Interviewer: How does a binder grip a surface of strands and loops where aromatic rings and prolines lie among charged side chains and exposed backbone? That is the problem posed by this AA1-like domain-containing protein from Aspergillus.

The target is: MLFSKTAILAFALGVTSAYAANTVPVFVKLVGQDESTKLDVTYDTCMKMDLNGDVEAYQMVPADDGSFPICFSVVSEDCSGPPQAPWVEGGGVLEPAQFVGSLRCERS

The starting 80-residue minibinder is: QAAPWKYPMLTQKDQRIIIALALAAKEESSSPEEFARTFKRSVREYSDDFSEEQLEYMAEMYARQGPILAARGYSPDEVR

Predicted complex (target, then binder):
Amino acid sequence: MLFSKTAILAFALGVTSAYAANTVPVFVKLVGQDESTKLDVTYDTCMKMDLNGDVEAYQMVPADDGSFPICFSVVSEDCSGPPQAPWVEGGGVLEPAQFVGSLRCERS
Amino acid sequence: QAAPWKYPMLTQKDQRIIIALALAAKEESSSPEEFARTFKRSVREYSDDFSEEQLEYMAEMYARQGPILAARGYSPDEVR
């Protein structure tokens, strides 16, 4: 039973494993700030954003399962309307900076 | 701690063009190897800003993300 720490933890903490597999850390840098803000985004979920400023850069951490996150920012608070330029895995600079009312991320 | 920035700065125009190049390469290719070769060639023709390591990473990423972008209505039309 305790011969594989990873297998035992995955079984015993199934909810925790689903949580870890179901979120992506997204770092955003707002215009006028020197430091990033970390966002823990749930995959396949419209995340209403309450950021104090426009986003000028982002970085996304690759998922533990080797998949790439891709995110779509929208100016609305409910992911309605056309997405702005997509946020691809690895990170990027947003020029021009984006106002982000909501963000939806997908596993790829 | 702030996350390090890994890639050169891209404008939204450059990103839009590179997405279109990836979608065009997908339409033209019949294998993952052909996609990577076609995509990297197309990006080299568009821009000198990427190392071979960066081009390989981008090819791996867009092989996975291209279908998602296509389903969202992105298309290769800007580069055709």

Designer: It has to cover the greasy parts while giving polar groups partners. All structures and binding outcomes here are computed, not measured.

Interviewer: Call the best design so far the parent. Following Y7→M/R72→Y/Y74→F, how does predicted binding compare with the start?

Designer: It is better, so this becomes the parent. In helix 3, R72 pairs with target E106 but sits near the positive target R104. Y72 hydrogen-bonds to E106 without that likely repulsion. Loop residue F74 trades a backbone hydrogen bond for wider packing against target F72, P83 and P86, while M7 only grazes target G90. No single mutation can take the credit.

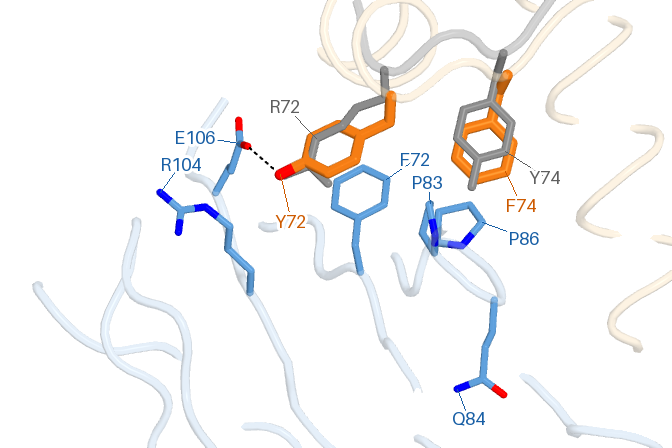
R72→Y/Y74→F near target F72, P86, R104 and E106, with old side chains gray, new ones orange and target residues blue. Each close-up shows one of several predicted models, with close polar atoms joined by dashes; some don't hold up in repeat predictions, and the text doesn't count them.

Interviewer: Going by predicted binding, would I regret ordering Y62→D/R64→K/Y72→W?

Designer: Probably; it gets far worse. D62 puts a negative charge near target E89, and W72 gives up the hydrogen bond to target E106. Either could hurt. Binder L10 also loses its backbone bond to target G91.

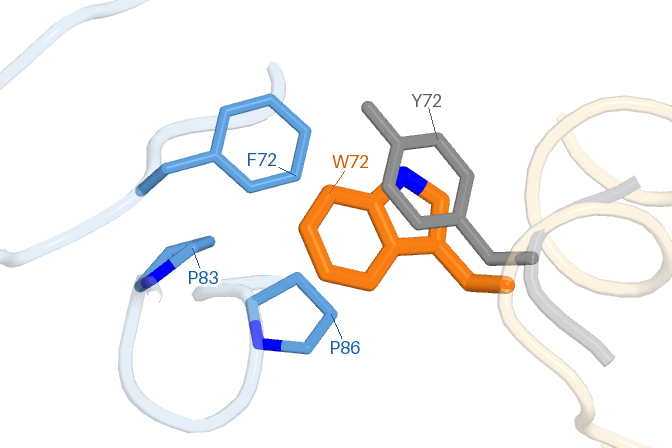
Y72→W beside target F72, P83 and P86, with the parent overlaid on the variant's pose.

Interviewer: What does T11→S/A71→R do to computed affinity?

Designer: Raises it, and both mutations carry forward. A71 has no steady contact, whereas R71 reaches from helix 3 to form a salt bridge with target E106. That seems the likelier contributor, since either residue at loop position 11 only brushes target V93, but neither mutation appears alone.

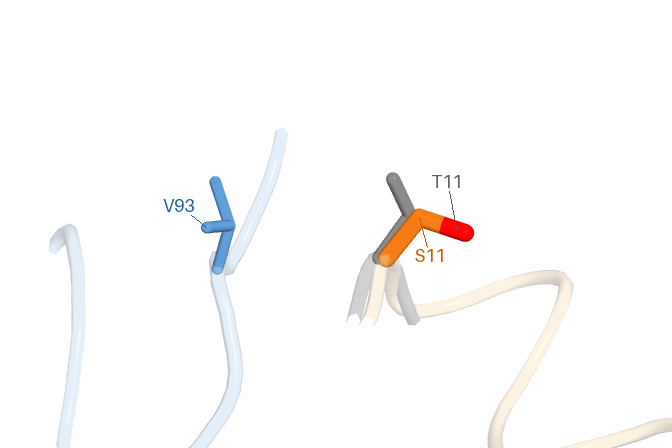
T11→S beside target V93.

Interviewer: With Q65→L/F74→I, would you expect a stronger or weaker binder?

Designer: Much weaker, with no reliable bound arrangement. The parent's Q65 hydrogen-bonds to target S108 and the backbone of target F68 and P69, which leucine's side chain cannot do. Isoleucine also removes the ring lying against the target's prolines.

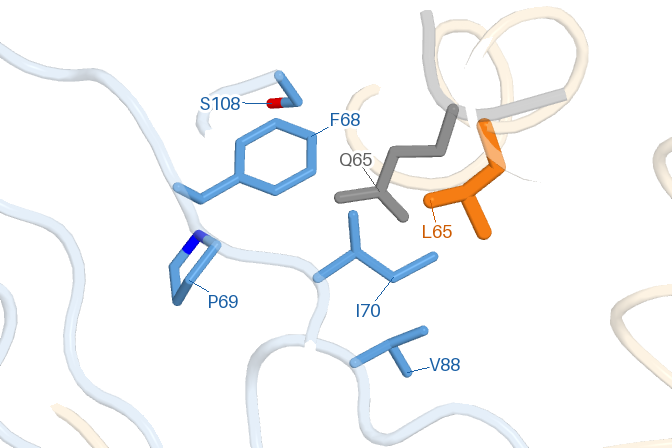
Q65→L among target F68, P69, I70 and S108.

Interviewer: Is L10→Y/L69→Y worth synthesizing for tighter binding?

Designer: No, it is predicted to bind far worse. L10 pairs its backbone with target G91 and V93; Y10 keeps only V93. In helix 3, Y69 retains target I70 and P86 but loses target F72, perhaps because its ring fits poorly there.

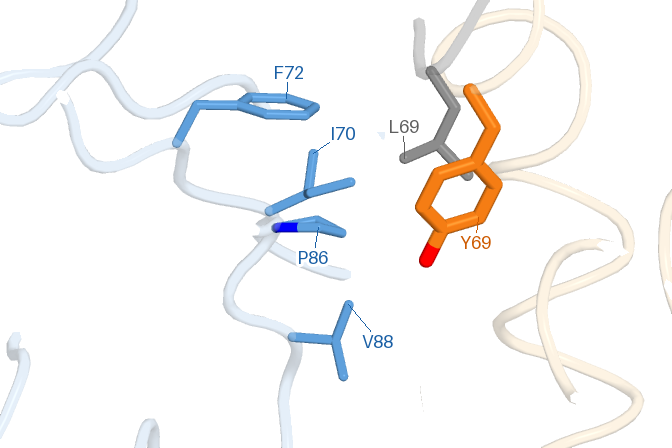
L69→Y among target I70, F72 and P86.

Interviewer: How does M7→H/E60→W/F74→Y compare with the parent?

Designer: Its modelled binding is much worse. H7 gains hydrogen bonds to target E89 and G91, yet binder Y57 and L10 lose theirs to those same residues. W60 still rests on target F68, while Y74 keeps only target P86 from its hydrophobic patch. The new contacts may come at the expense of better ones.

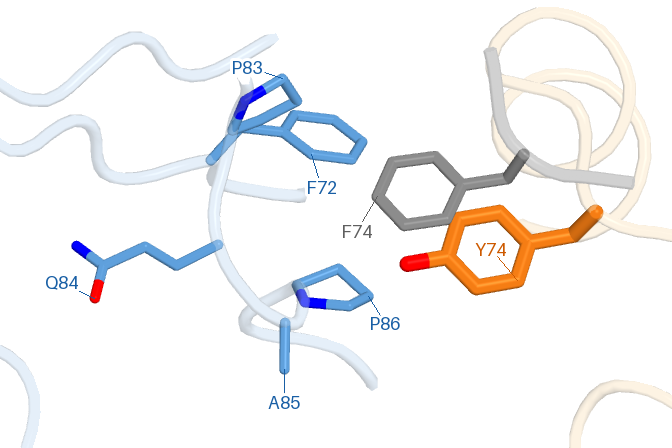
F74→Y near target F72, P83, A85 and P86.

Interviewer: Would I regret ordering E60→L/R64→M?

Designer: Probably; predicted binding falls sharply. Both helix 3 positions still touch target F68, but R64's hydrogen bond to the target G66 backbone disappears, as does binder Q65's to target S108. Greasier side chains apparently cannot compensate.

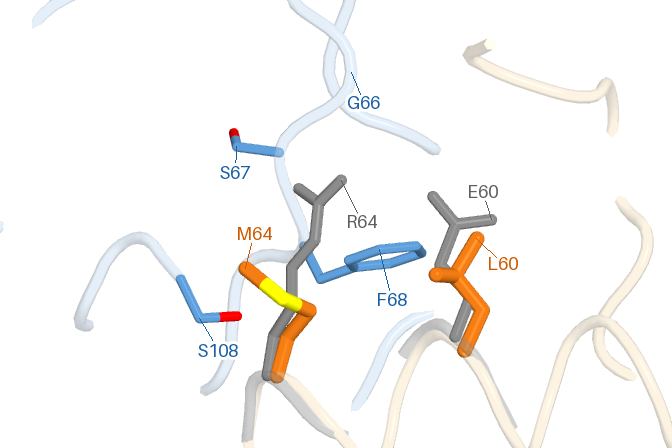
E60→L/R64→M near target G66, F68 and S108.

Interviewer: What does R64→H/L69→F/F74→I do to expected affinity?

Designer: Lowers it greatly. No dependable complex emerges, so I can only reason from the parent. Histidine lacks R64's reach toward target G66, and the other mutations reshape the surface meeting target F72 and P86.

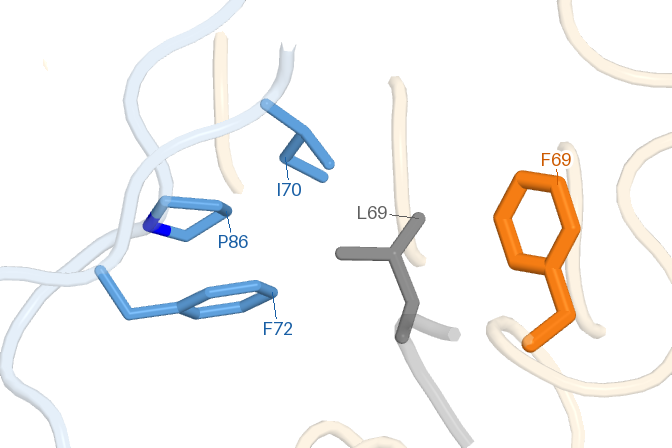
L69→F overlaid on the parent's pose, near target I70, F72 and P86.

Interviewer: Would you call M61→L/Y72→N stronger or weaker?

Designer: Weaker, by prediction. L61 keeps target F68 but loses methionine's contact with target V88. N72 finds a hydrogen bond to target R104 but gives up tyrosine's contacts with target P83 and E106. Both replacements may be too short.

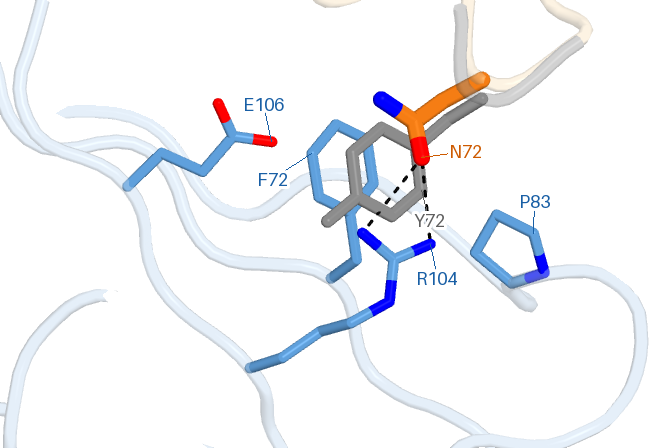
Y72→N among target F72, P83, R104 and E106.

Interviewer: Is L10→D/I68→L worth making?

Designer: No, computed binding is far worse, and the binder's placement is uncertain. Aspartate brings charge to the loop that pairs with a target strand. Leucine moves the branch point of I68, which nestles against target I70, F72 and S108. Either might disturb the fit.

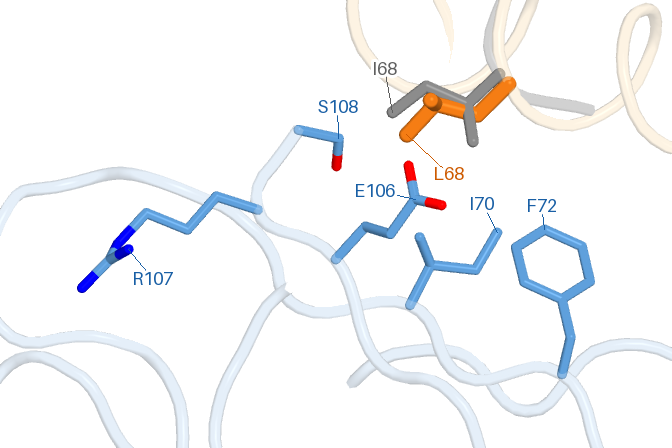
I68→L beside target I70, F72 and S108.

Interviewer: Following Y57→V/M61→Q, how does the variant compare?

Designer: It is expected to bind much worse than the parent. Both helix 3 residues still meet target F68, but valine loses tyrosine's packing and hydrogen bond with target E89, and the polar glutamine loses target V88.

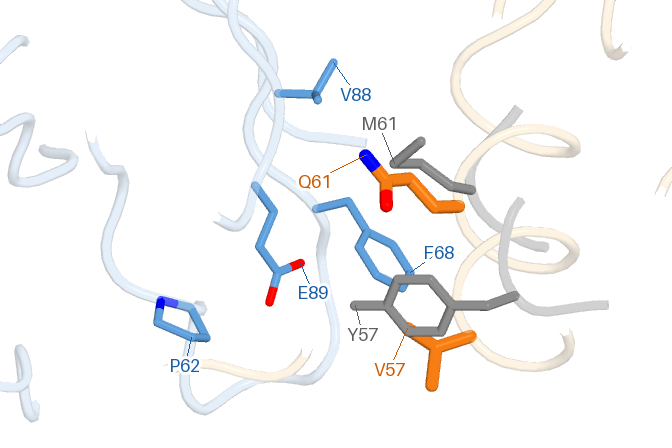
Y57→V/M61→Q near target F68, V88 and E89.

Interviewer: Is L10→M/Q65→T an order I'd regret?

Designer: Probably; modelled binding gets worse. M10 preserves the loop's backbone pairing. T65 still touches target I70 but loses glutamine's hydrogen bonds, suggesting that this position needs length as well as polarity.

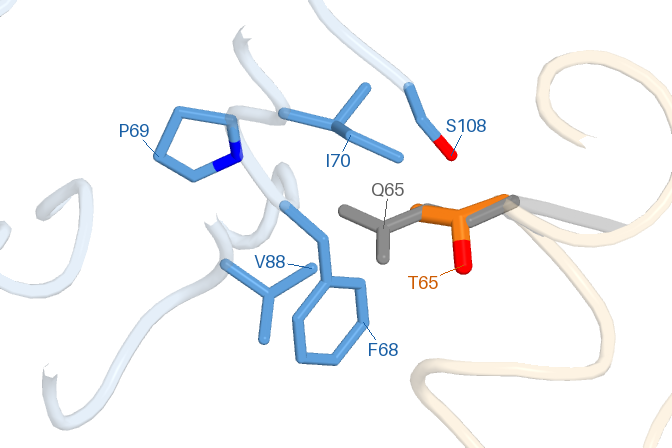
Q65→T among target F68, P69, I70 and S108.

Interviewer: What does E60→Q/M61→E do to affinity?

Designer: The prediction drops steeply, leaving no trustworthy pose. Both parent residues lie against target F68. Glutamate at 61 would put a charge beside that ring and near target E89, a plausible penalty.

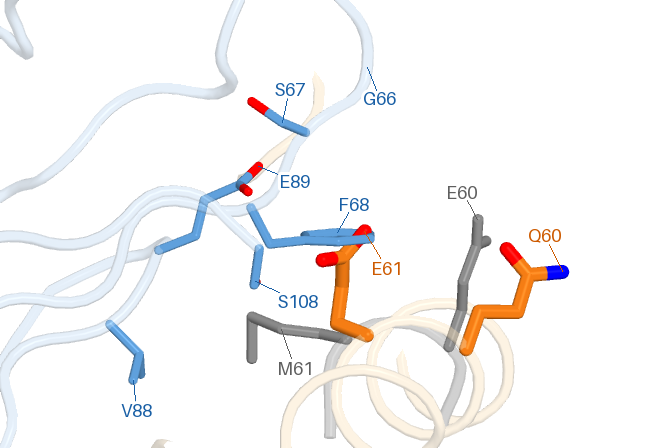
E60→Q/M61→E overlaid on the parent's pose, near target F68, V88 and E89.

Interviewer: Stronger or weaker with Q15→I/Y72→R?

Designer: Far weaker, as computed, and without a settled binding mode. Isoleucine in helix 1 cannot make Q15's hydrogen bond to target Y58. Arginine would return positive charge near target R104, now with binder R71 next door.

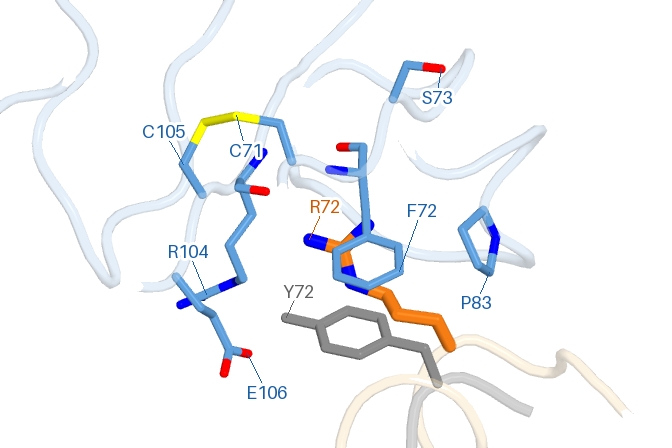
Y72→R overlaid on the parent's pose, near target F72, P83, R104 and E106.

Interviewer: Is M9→T/R16→L worth synthesizing?

Designer: Likely yes; predicted binding improves, and this becomes the parent. R16 has no lasting contact, but L16 settles against target P86, extending helix 1's hydrophobic coverage. Loop residue T9 touches target G91 and G92 as methionine does. Binder Q12 and Q15 gain hydrogen bonds to target Q98 and G91, though binder M61 loses target V88. The mutations' contributions cannot be separated.

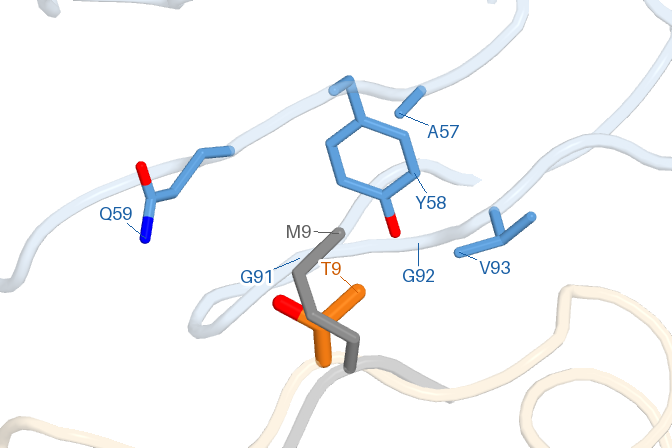
M9→T near target Y58, G91, G92 and V93.

Interviewer: How does L10→N/L69→H/Y72→W compare with that parent?

Designer: Predicted binding is far worse, with no convincing docked structure. Histidine would put polar atoms where L69 meets target I70, F72 and P86, and tryptophan lacks Y72's hydroxyl for target E106. Asparagine might also unsettle the loop's backbone pairing.

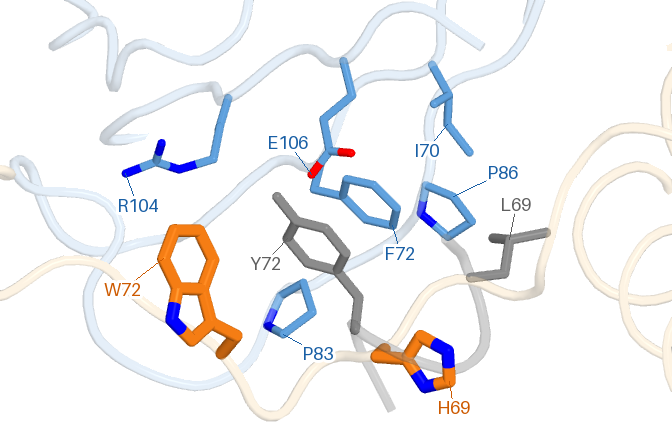
L69→H/Y72→W overlaid on the parent's pose, near target I70, F72, P86 and E106.

Interviewer: Which design comes out best overall?

Designer: The one carrying Y7→M/M9→T/T11→S/R16→L/A71→R/R72→Y/Y74→F. It is predicted to bind far better than the start, with a confidently modelled interface.

Its sequence is: QAAPWKMPTLSQKDQLIIIALALAAKEESSSPEEFARTFKRSVREYSDDFSEEQLEYMAEMYARQGPILARYGFSPDEVR

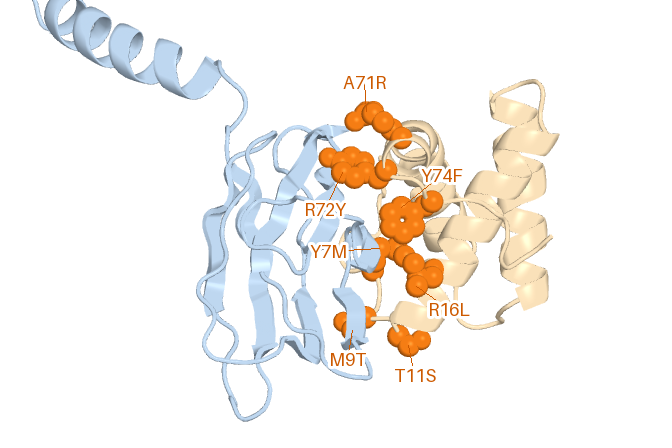
The final complex, with target pale blue, binder pale orange and side chains that differ from the start as orange spheres.

Interviewer: So what does this target want from a binder?

Designer: The predictions favor hydrophobic cover over target I70, F72 and P86, from aliphatic binder residues L16, I19, I68 and L69 plus the F74 ring. Around target F68, they favor keeping binder Y57, E60, M61 and R64.

They also favor well-placed polar partners: binder Q65 reaching the target backbone, R71 and Y72 meeting target E106, Q12 and Q15 hydrogen-bonding from helix 1, and L10's backbone pairing with target G91 and V93.

They disfavor acids at binder positions 61 and 62, rings at 69, and replacing Q65, Y72 or F74. Because every variant combines mutations, each of these preferences remains an inference.